Designing a nanobody against the UPF0102 protein EYP82_06260

An exposed strand poses a particular chemical problem. A partner can pair with its backbone amides and carbonyls, but only by displacing water, holding an extended shape and accommodating the side chains on either face. In the target, the UPF0102 protein EYP82_06260 from Aquificota, those side chains were a mixture of hydrophobic, polar and charged groups. Every structure and binding effect described here was computed, and none was measured.

Target sequence: MNKRKIGIQKENLAVNYLKNKGYKIIKQNFYTKYGEIDIIAKNKDTLVFIEVRSKSYNKFGTPEETINKTKQRKIINTAKIFLKNYNLDFEEIRFDVIAIFEENINHIENAFHLE

Starting nanobody (VHH): QVQLVESGGGLVQAGGSLRLSCAASGSISSLDSMGWYRQAPGKQRELVAVISSGGSTKYADSVEGRSTISSDNAKNTVYLQLSSLKPEDTAVYYCNAYKVGRGRPRVNTYYWGQGTQVTVSS

Computed backbone of the complex, before any changes:
């Protein structure tokens, strides 16, 4: 199975999980010249920007090596562009990570914050 | 959904003490553990202390003997008592909660608070 097909399978698993938890999917694979966001979803009044990772992120049994600061900044800047271009009704924003290893999902809510 | 709100941070002199509080709300009846992590500028976030729903505790070596984690289940609040504070304890302290999943796919969920600043001056 090629890497692109595996990445699509992981993203679909994340989307299905989010839908089952009551999230409404707004956008997938939102690209700008500054970066990309894998999933943008809404959970009640919270707009959630989600990075999906296909590697075990939690190899040592701790709940988080967060994504590196360079990647965080790219996601944040891309989210700002999304917010400028889309007029959605929300009260909060949140940045999450969904790490998938085999078929296990680690969902990290509030993985990082706006500066 | 679980919301975590930290409080109790601030400025303290070396050798002093602080008590941090983390109030949890939302779907909290199934949480498996709560705990505290900290992140100093330019460093990775590290474990400070964790308490399980069964009451078992674990501490990082750097704070063992100087910290106590406890819970008040009636208030859904976890406390971290820090004593004999050192300048190297200066960091943003984050509350964390963890829920182990049991379905297929198995989903483990981690919740983070916004953090509270602790500053230890010499």
């Amino acid at each position: 199975m090629n890497k692109r097909k595996i990445g699509i399978q992981k993203e679909n698993l994340a989307v299905n999980y989010l839908k089952n938890k009551g999230y409404k999917i707004i956008k997938q694979n939102f690209y700008t010249k500054y970066g990309e966001i894998d999933i943008i979803a809404k959970n009640k009044d919270t707009l959630v920007f989600i990075e999906v990772r296909s590697k075990s992120y939690n190899k040592f049994g701790t709940p988080e090596e967060t994504i590196n600061k360079t990647k965080q900044r790219k996601i944040i800047n891309t989210a700002k562009i999304f917010l400028k271009n889309y007029n959605l009704d929300f009260e909060e924003i949140r940045f999450d990570v969904i790490a998938i290893f085999e078929e296990n999902i680690n969902h990290i809510e509030n993985a990082f914050h706006l500066e | 959904q679980v919301q975590l709100v930290e409080s109790g941070g601030g400025l303290v002199q070396a050798g002093g003490s602080l008590r941090l509080s983390c109030a949890a709300s939302g779907s909290i009846s199934s949480l498996d553990s709560m705990g505290w992590y900290r992140q100093a500028p330019g460093k990775q976030r590290e474990l400070v202390a964790v308490i399980s729903s069964g009451g078992s505790t674990k501490y990082a070596d750097s704070v063992e003997g100087r910290s106590t984690i406890s819970s008040d289940n009636a208030k859904n609040t976890v406390y971290l008592q820090l004593s004999s504070l050192k300048p190297e304890d200066t960091a943003v302290y984050y509350c964390n909660a963890y829920k182990v999943g049991r379905g297929r796919p198995r989903v483990n969920t981690y919740y983070w608070g916004q953090g509270t600043q602790v500053t230890v001056s010499s």

Numbering runs sequentially along each chain, without an antibody scheme. Target residues are always labelled as such, and all others belong to the binder. In the starting model, CDR3 lay alongside the strand, forming backbone hydrogen bonds with target Ile105, His107 and Glu109. Each mutant was made from the best design so far, the incumbent, and compared with it.

1. Gly54→Asp, Arg104→Ser and Val107→Glu came together. Only Val107 had steady contacts, resting against target Tyr17 and Ile105. The mutant showed a loss in predicted affinity. No reliable bound arrangement emerged. A carboxylate plausibly suited that hydrophobic patch poorly, although its effect was not isolated.

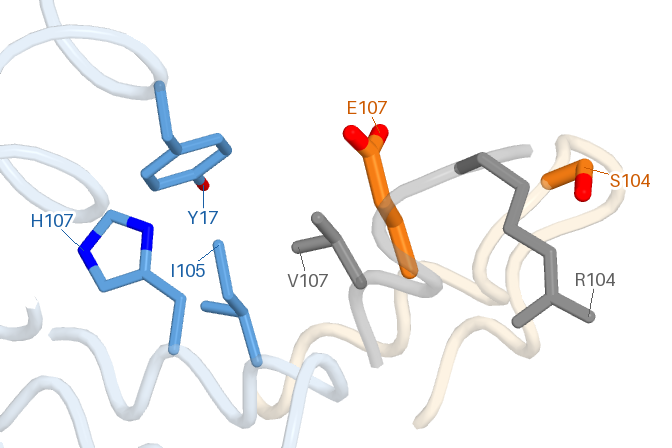
Val107→Glu and Arg104→Ser overlaid on the earlier pose, with old side chains gray, new ones orange, and target Tyr17, Ile105 and His107 blue. Each close-up shows one of several predicted models, with close polar atoms joined by dashes; only those that persist from model to model count as bonds in the text.

2. Pro105→Trp, Asn108→Ala and Thr109→Tyr altered CDR3. The proline had touched target Ile105, the threonine had touched target His107, and the asparagine had hydrogen-bonded to target Asn106. The computed effect was unfavorable for binding. The complex was uncertain, but alanine lacks a hydrogen-bonding side chain, and the aromatic rings may have crowded the strand.

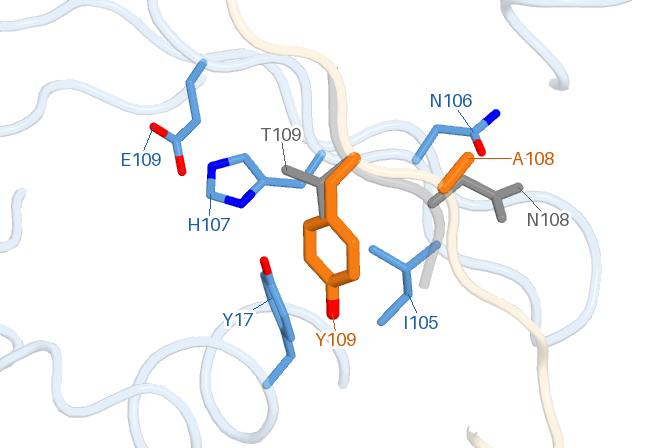
Asn108→Ala and Thr109→Tyr on the earlier pose, near target Asn106 and His107.

3. Arg106→Ser replaced a residue whose backbone had paired with target Ile105. This mutant was expected to bind less well. It could not be placed reliably, and the old contact did not explain why, since serine offers the same backbone groups.

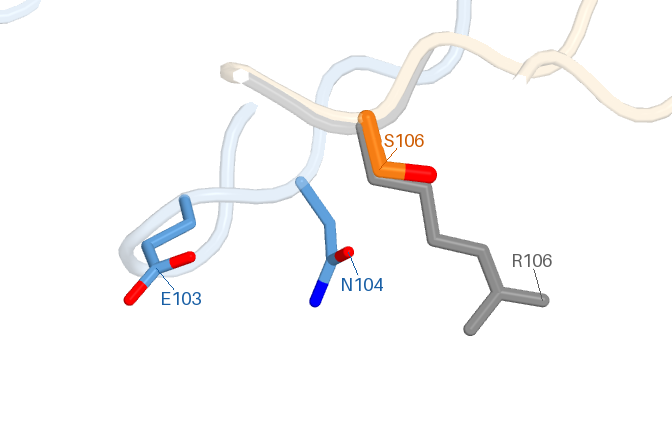
Arg106→Ser with target Glu103 and Asn104.

4. Arg106→Ser was combined with Val107→Ile. Both original residues had contacted target Ile105, and the valine also target Tyr17. In the model, the pair weakened binding. No dependable pose resulted, so a larger hydrophobic neighbor apparently did not rescue the serine.

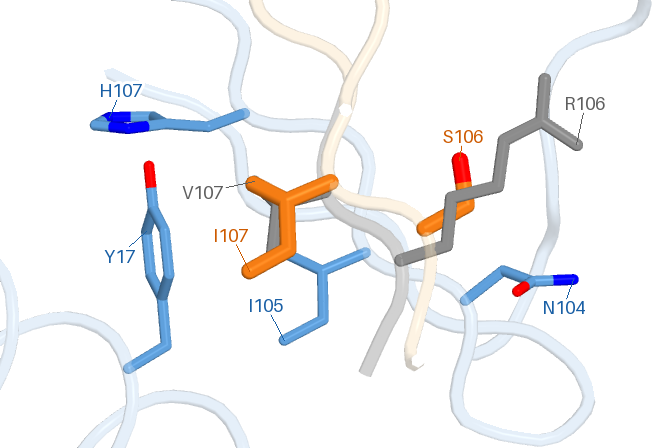
Arg106→Ser and Val107→Ile with target Tyr17, Asn104 and Ile105.

5. Asn96→Val, Pro105→Gly and Asn108→Ser followed. Asn96 had no lasting contact, Pro105 touched target Ile105, and Asn108 bonded to target Ile105, Asn106 and His107. Predicted affinity fell. The binding geometry was unresolved; glycine may have loosened the loop, or serine may have been too short to reach target Asn106.

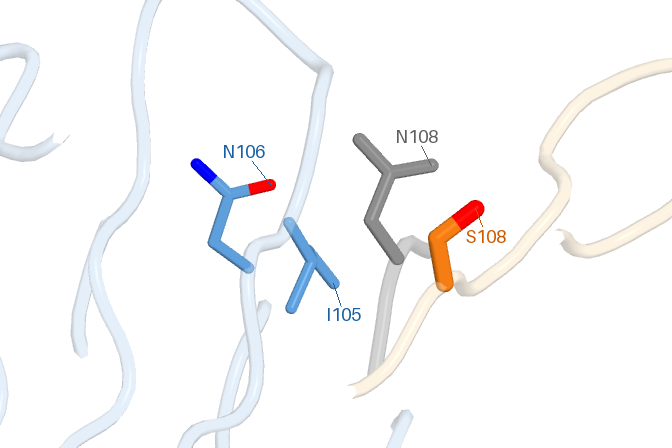
Asn108→Ser on the earlier pose, near target Ile105 and Asn106.

6. Val107→Arg, Asn108→Arg and Thr109→Leu rewrote the stretch facing target Tyr17, Ile105, Asn106 and His107. The modelled effect on binding was unfavorable. No convincing complex formed, perhaps because adjacent long, charged side chains fitted poorly where compact, neutral ones had been.

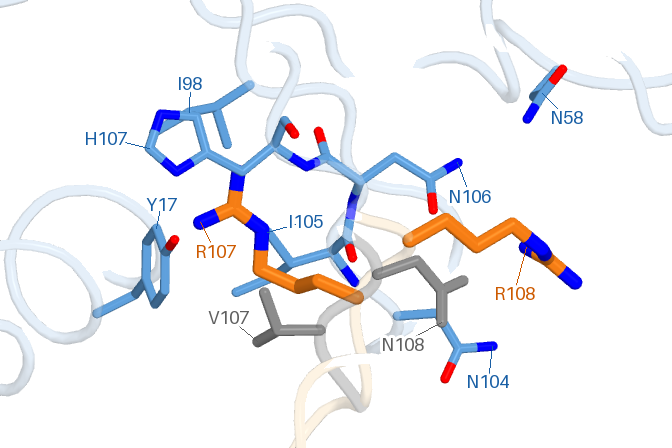
Asn108→Arg and Val107→Arg on the earlier pose, near target Tyr17, Ile105 and Asn106.

7. Pro105→Trp, Thr109→Tyr and Tyr110→Ile changed residues touching target Ile105, target His107, and target Asn106 and Ile108, respectively. This mutant was predicted to bind worse, leaving the starting design as incumbent. Its contacts were uncertain. It shared both aromatic substitutions with mutant 2, which cast suspicion on them without isolating either.

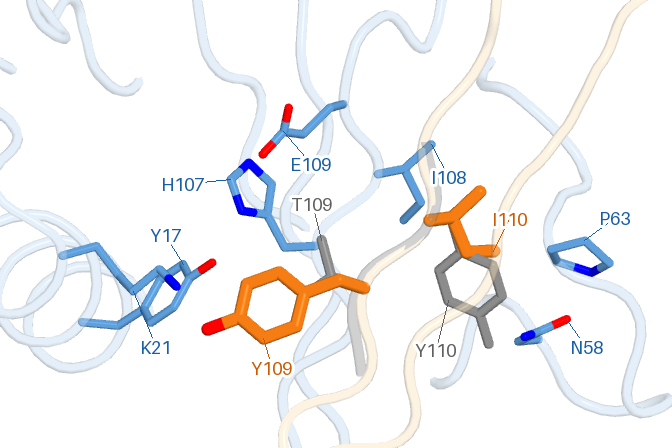
Tyr110→Ile and Thr109→Tyr on the earlier pose, near target His107, Ile108 and Glu109.

8. Tyr110→Arg and Tyr111→Phe replaced neighboring rings, the first lying against target Asn106 and Ile108, the second against target Glu109. Together they strengthened predicted binding, and the mutant became the incumbent. Arg110 kept the backbone pairing and reached a target loop, hydrogen-bonding to its Tyr57 and the backbone of its Lys59. Phe111 still touched target Glu109. Elsewhere, framework Tyr37 bonded to the backbone of target Phe60, and Tyr98 met target Lys59. Engaging this loop probably helped.

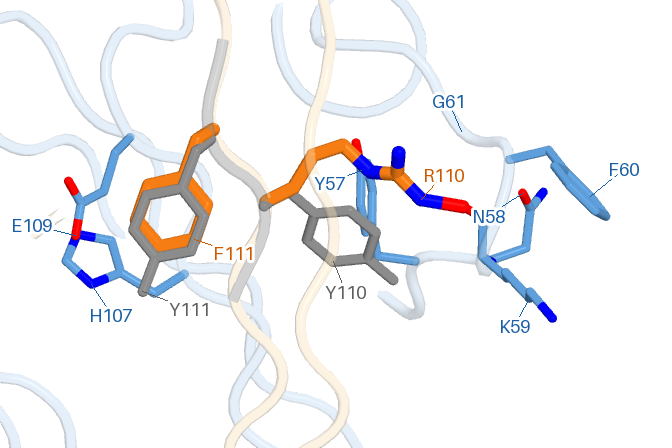
Tyr110→Arg and Tyr111→Phe with target Tyr57, Lys59, Phe60 and Glu109.

9. Arg106→Gly removed the side chain from a residue paired through its backbone with target Ile105. The result was a large loss in predicted affinity. No trustworthy pose remained. Glycine's flexibility may have made the extended conformation costlier to hold.

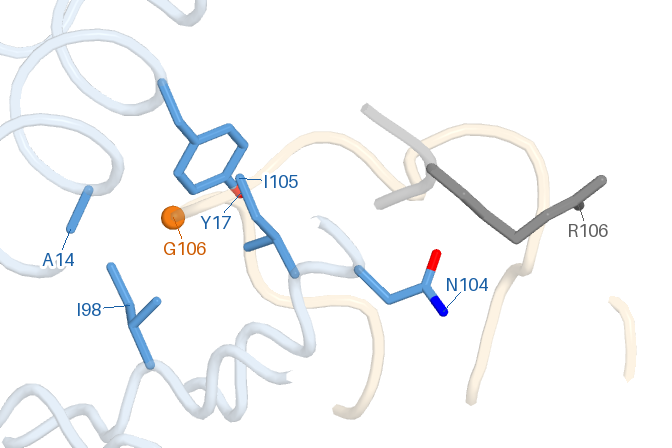
Arg106→Gly on the earlier pose, near target Asn104 and Ile105.

10. Asn108→Tyr changed the middle of the paired segment, where asparagine had bonded to target Asn106 and the backbone of target Ile105 and His107. The computed effect was strongly unfavorable. Placement became unreliable, suggesting that a bulky ring could not stand in for the small amide.

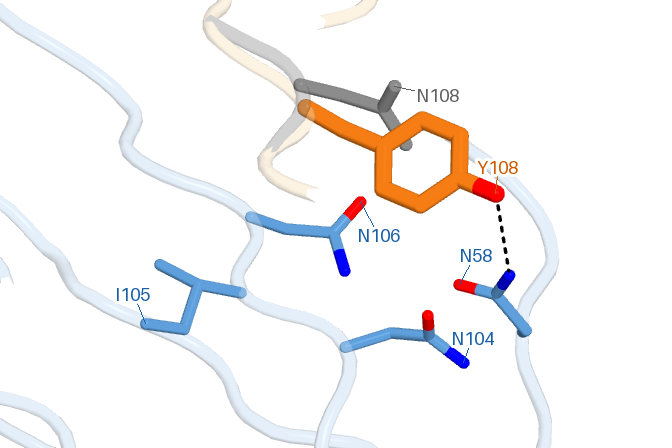
Asn108→Tyr with target Asn104, Ile105 and Asn106.

11. Pro105→Leu, Val107→Thr and Thr109→Glu altered side chains that together covered target Tyr17, Ile105, His107 and Glu109. This mutant was expected to bind far worse. Its interface was undefined, but threonine added polarity at a hydrophobic contact, and the new glutamate may have been repelled by target Glu109.

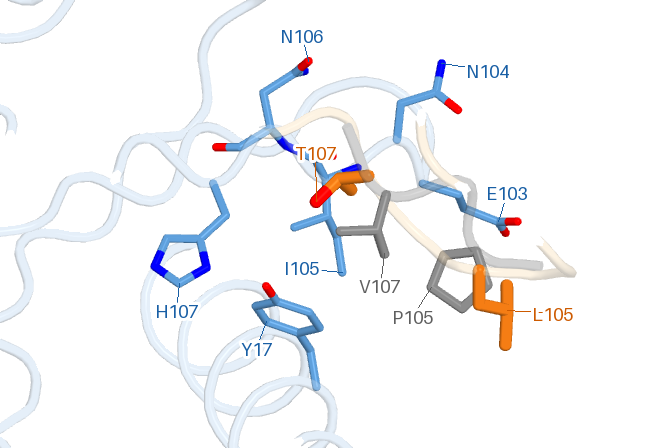
Pro105→Leu and Val107→Thr on the earlier pose, near target Tyr17 and Ile105.

12. Phe111→Asn removed the ring lying against target Glu109. It greatly weakened modelled binding. No clear bound position was found, and the small polar amide probably could not replace the ring's broad packing surface.

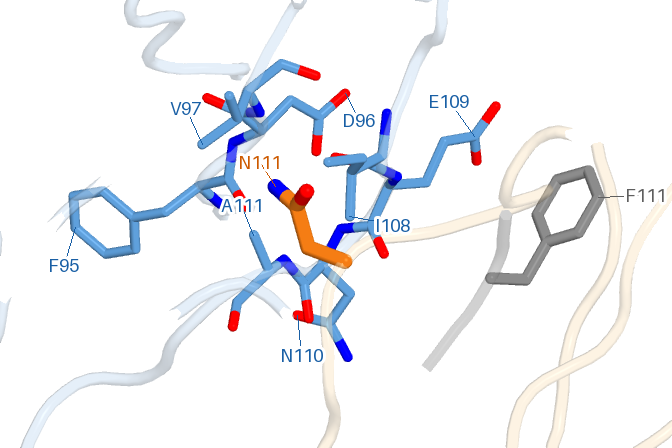
Phe111→Asn on the earlier pose, near target Ile108, Glu109 and Asn110.

13. Phe111→Tyr restored the hydroxyl on that same ring beside target Glu109. Predicted affinity rose, making this mutant the incumbent. The contact was unchanged and did not explain the gain. Since only Arg110 now differed from the start, however, the benefit in mutant 8 could be traced to the arginine.

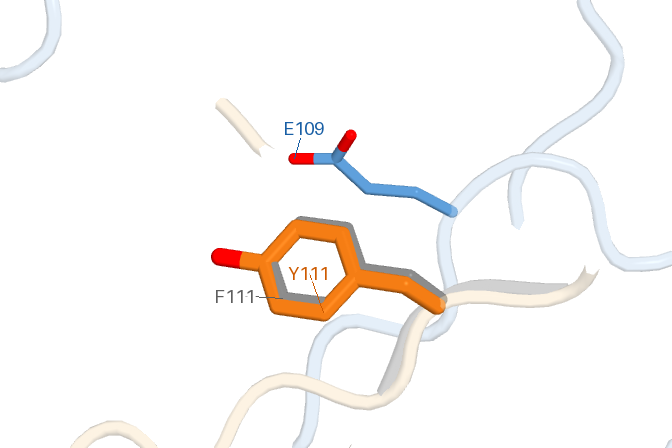
Phe111→Tyr with target Glu109.

14. Tyr98→Ile exchanged a CDR3 ring resting on target Lys59 for a branched aliphatic group. The predicted effect was strongly unfavorable for binding. The complex was poorly defined; in this background, isoleucine may have covered too little of the lysine's hydrocarbon chain.

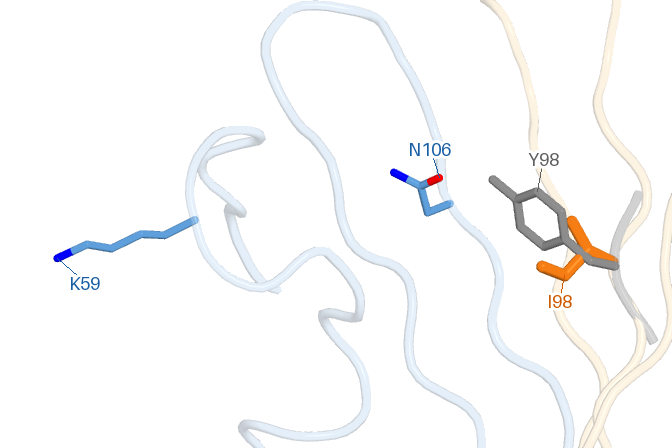
Tyr98→Ile with target Lys59 and Asn106.

15. Pro105→His replaced the proline touching target Ile105. The mutant was computed to bind much less well. It lacked a reliable pose, as had the mutants carrying tryptophan, glycine or leucine here. Proline's restricted backbone may have helped to shape CDR3.

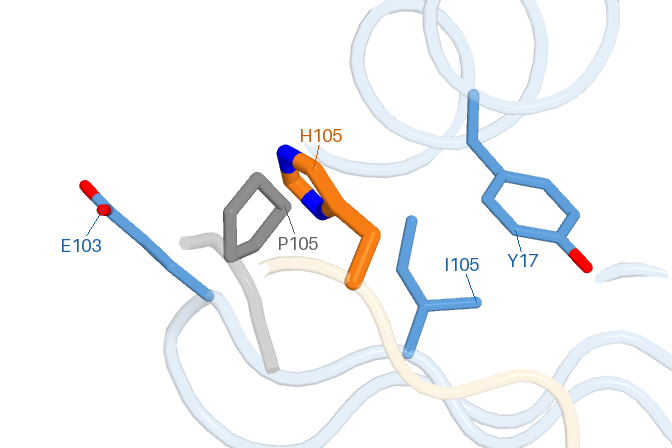
Pro105→His with target Tyr17, Glu103 and Ile105.

16. Ser33→Tyr in CDR1 accompanied Val100→Glu and Arg110→Leu in CDR3. Only Arg110 had steady contacts, with target Tyr57, Lys59 and Ile108, besides its strand pairing. The combination greatly strengthened predicted binding and became the incumbent. Tyr33 lay against target Lys59 and Phe60. Leu110 gave up the arginine's hydrogen bonds to the loop but kept the pairing and the contacts with target Tyr57 and Ile108, while Glu100 found no steady partner. Arg45 and Arg106 gained bonds to the backbone of target Ala111 and Glu103, respectively. Greater hydrophobic burial was a plausible cause, though no single mutation could be credited.

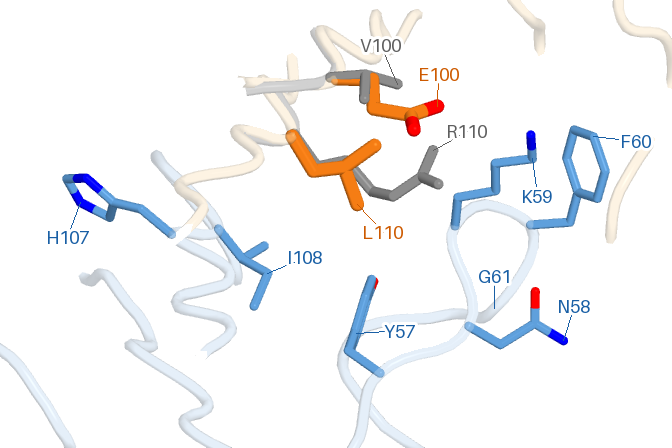
Arg110→Leu and Val100→Glu with target Tyr57, Lys59, Phe60 and Ile108.

17. Tyr98→Ile, Arg106→Ser and Leu110→Tyr came together. Tyr98 had touched target Lys59, Arg106 had paired with target Glu103 and Ile105, and Leu110 had rested on target Tyr57 and Ile108. The mutant gained predicted affinity and was kept. Ile98 contacted target Lys59 and Phe60. Ser106 hydrogen-bonded to target Asn104 while still pairing with target Ile105. Tyr110 retained the leucine's contacts, added target Lys59 and bonded to target Asn106. Target Lys59 also acquired a salt bridge from Glu100 and a hydrogen bond from Tyr33. Against this, Lys99 approached the like-charged target Lys21, Arg104 lost a salt bridge to target Glu103, Arg45 lost its bond to target Ala111, and Pro105 left target Ile105. Ile98 and Ser106 had each been unfavorable alone, so their effects probably depended on their surroundings, perhaps including Tyr33 and Glu100.

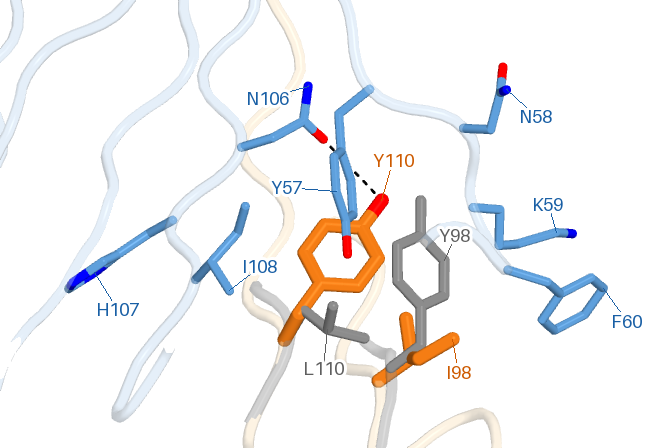
Leu110→Tyr and Tyr98→Ile with target Tyr57, Lys59, Phe60 and Asn106.

Mutant 17 was the best design overall, with a confidently modelled interface and far better predicted binding than the start. Its net mutations were Ser33→Tyr, Tyr98→Ile, Val100→Glu and Arg106→Ser.

Final sequence: QVQLVESGGGLVQAGGSLRLSCAASGSISSLDYMGWYRQAPGKQRELVAVISSGGSTKYADSVEGRSTISSDNAKNTVYLQLSSLKPEDTAVYYCNAIKEGRGRPSVNTYYWGQGTQVTVSS

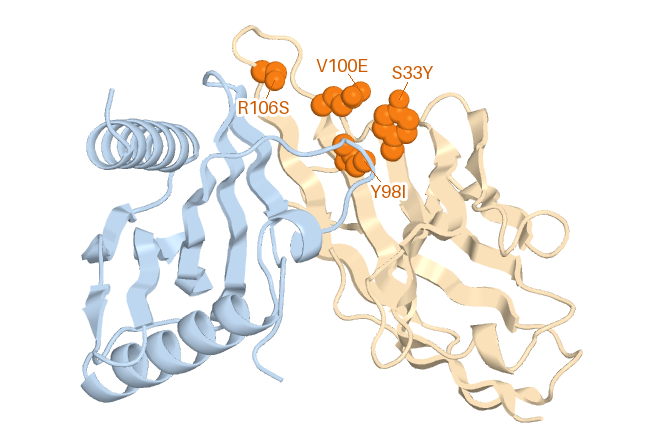
The whole final complex, with the target pale blue, the binder pale orange and side chains differing from the start as orange spheres.

The predictions favored a binder that paired CDR3 with the target strand through positions 106, 108 and 110. Along that segment they favored rigid Pro105, hydrophobic Val107 against target Tyr17 and Ile105, the small amide of Asn108 beside target Asn106, and compact Thr109. Position 111 did best with an aromatic ring, preferably tyrosine, against target Glu109. Position 110 accepted arginine, leucine or tyrosine according to context, and reached target Tyr57 in every improved design.

They also favored enclosing target Lys59 and Phe60 with aromatic and aliphatic groups, here Tyr33, Tyr37, Val50 and Ile98, with Glu100 supplying a countercharge. Framework Arg45, Trp112 and Gln114, never varied, extended the modelled interface to target Glu64, Asn110 and His113, respectively. The predictions disfavored replacing Pro105 or placing glycine at 106, a bulky ring at 108 or a small polar group at 111. Less certainly, because those mutations never came alone, they also disfavored polar or charged residues at 107 and larger ones at 109.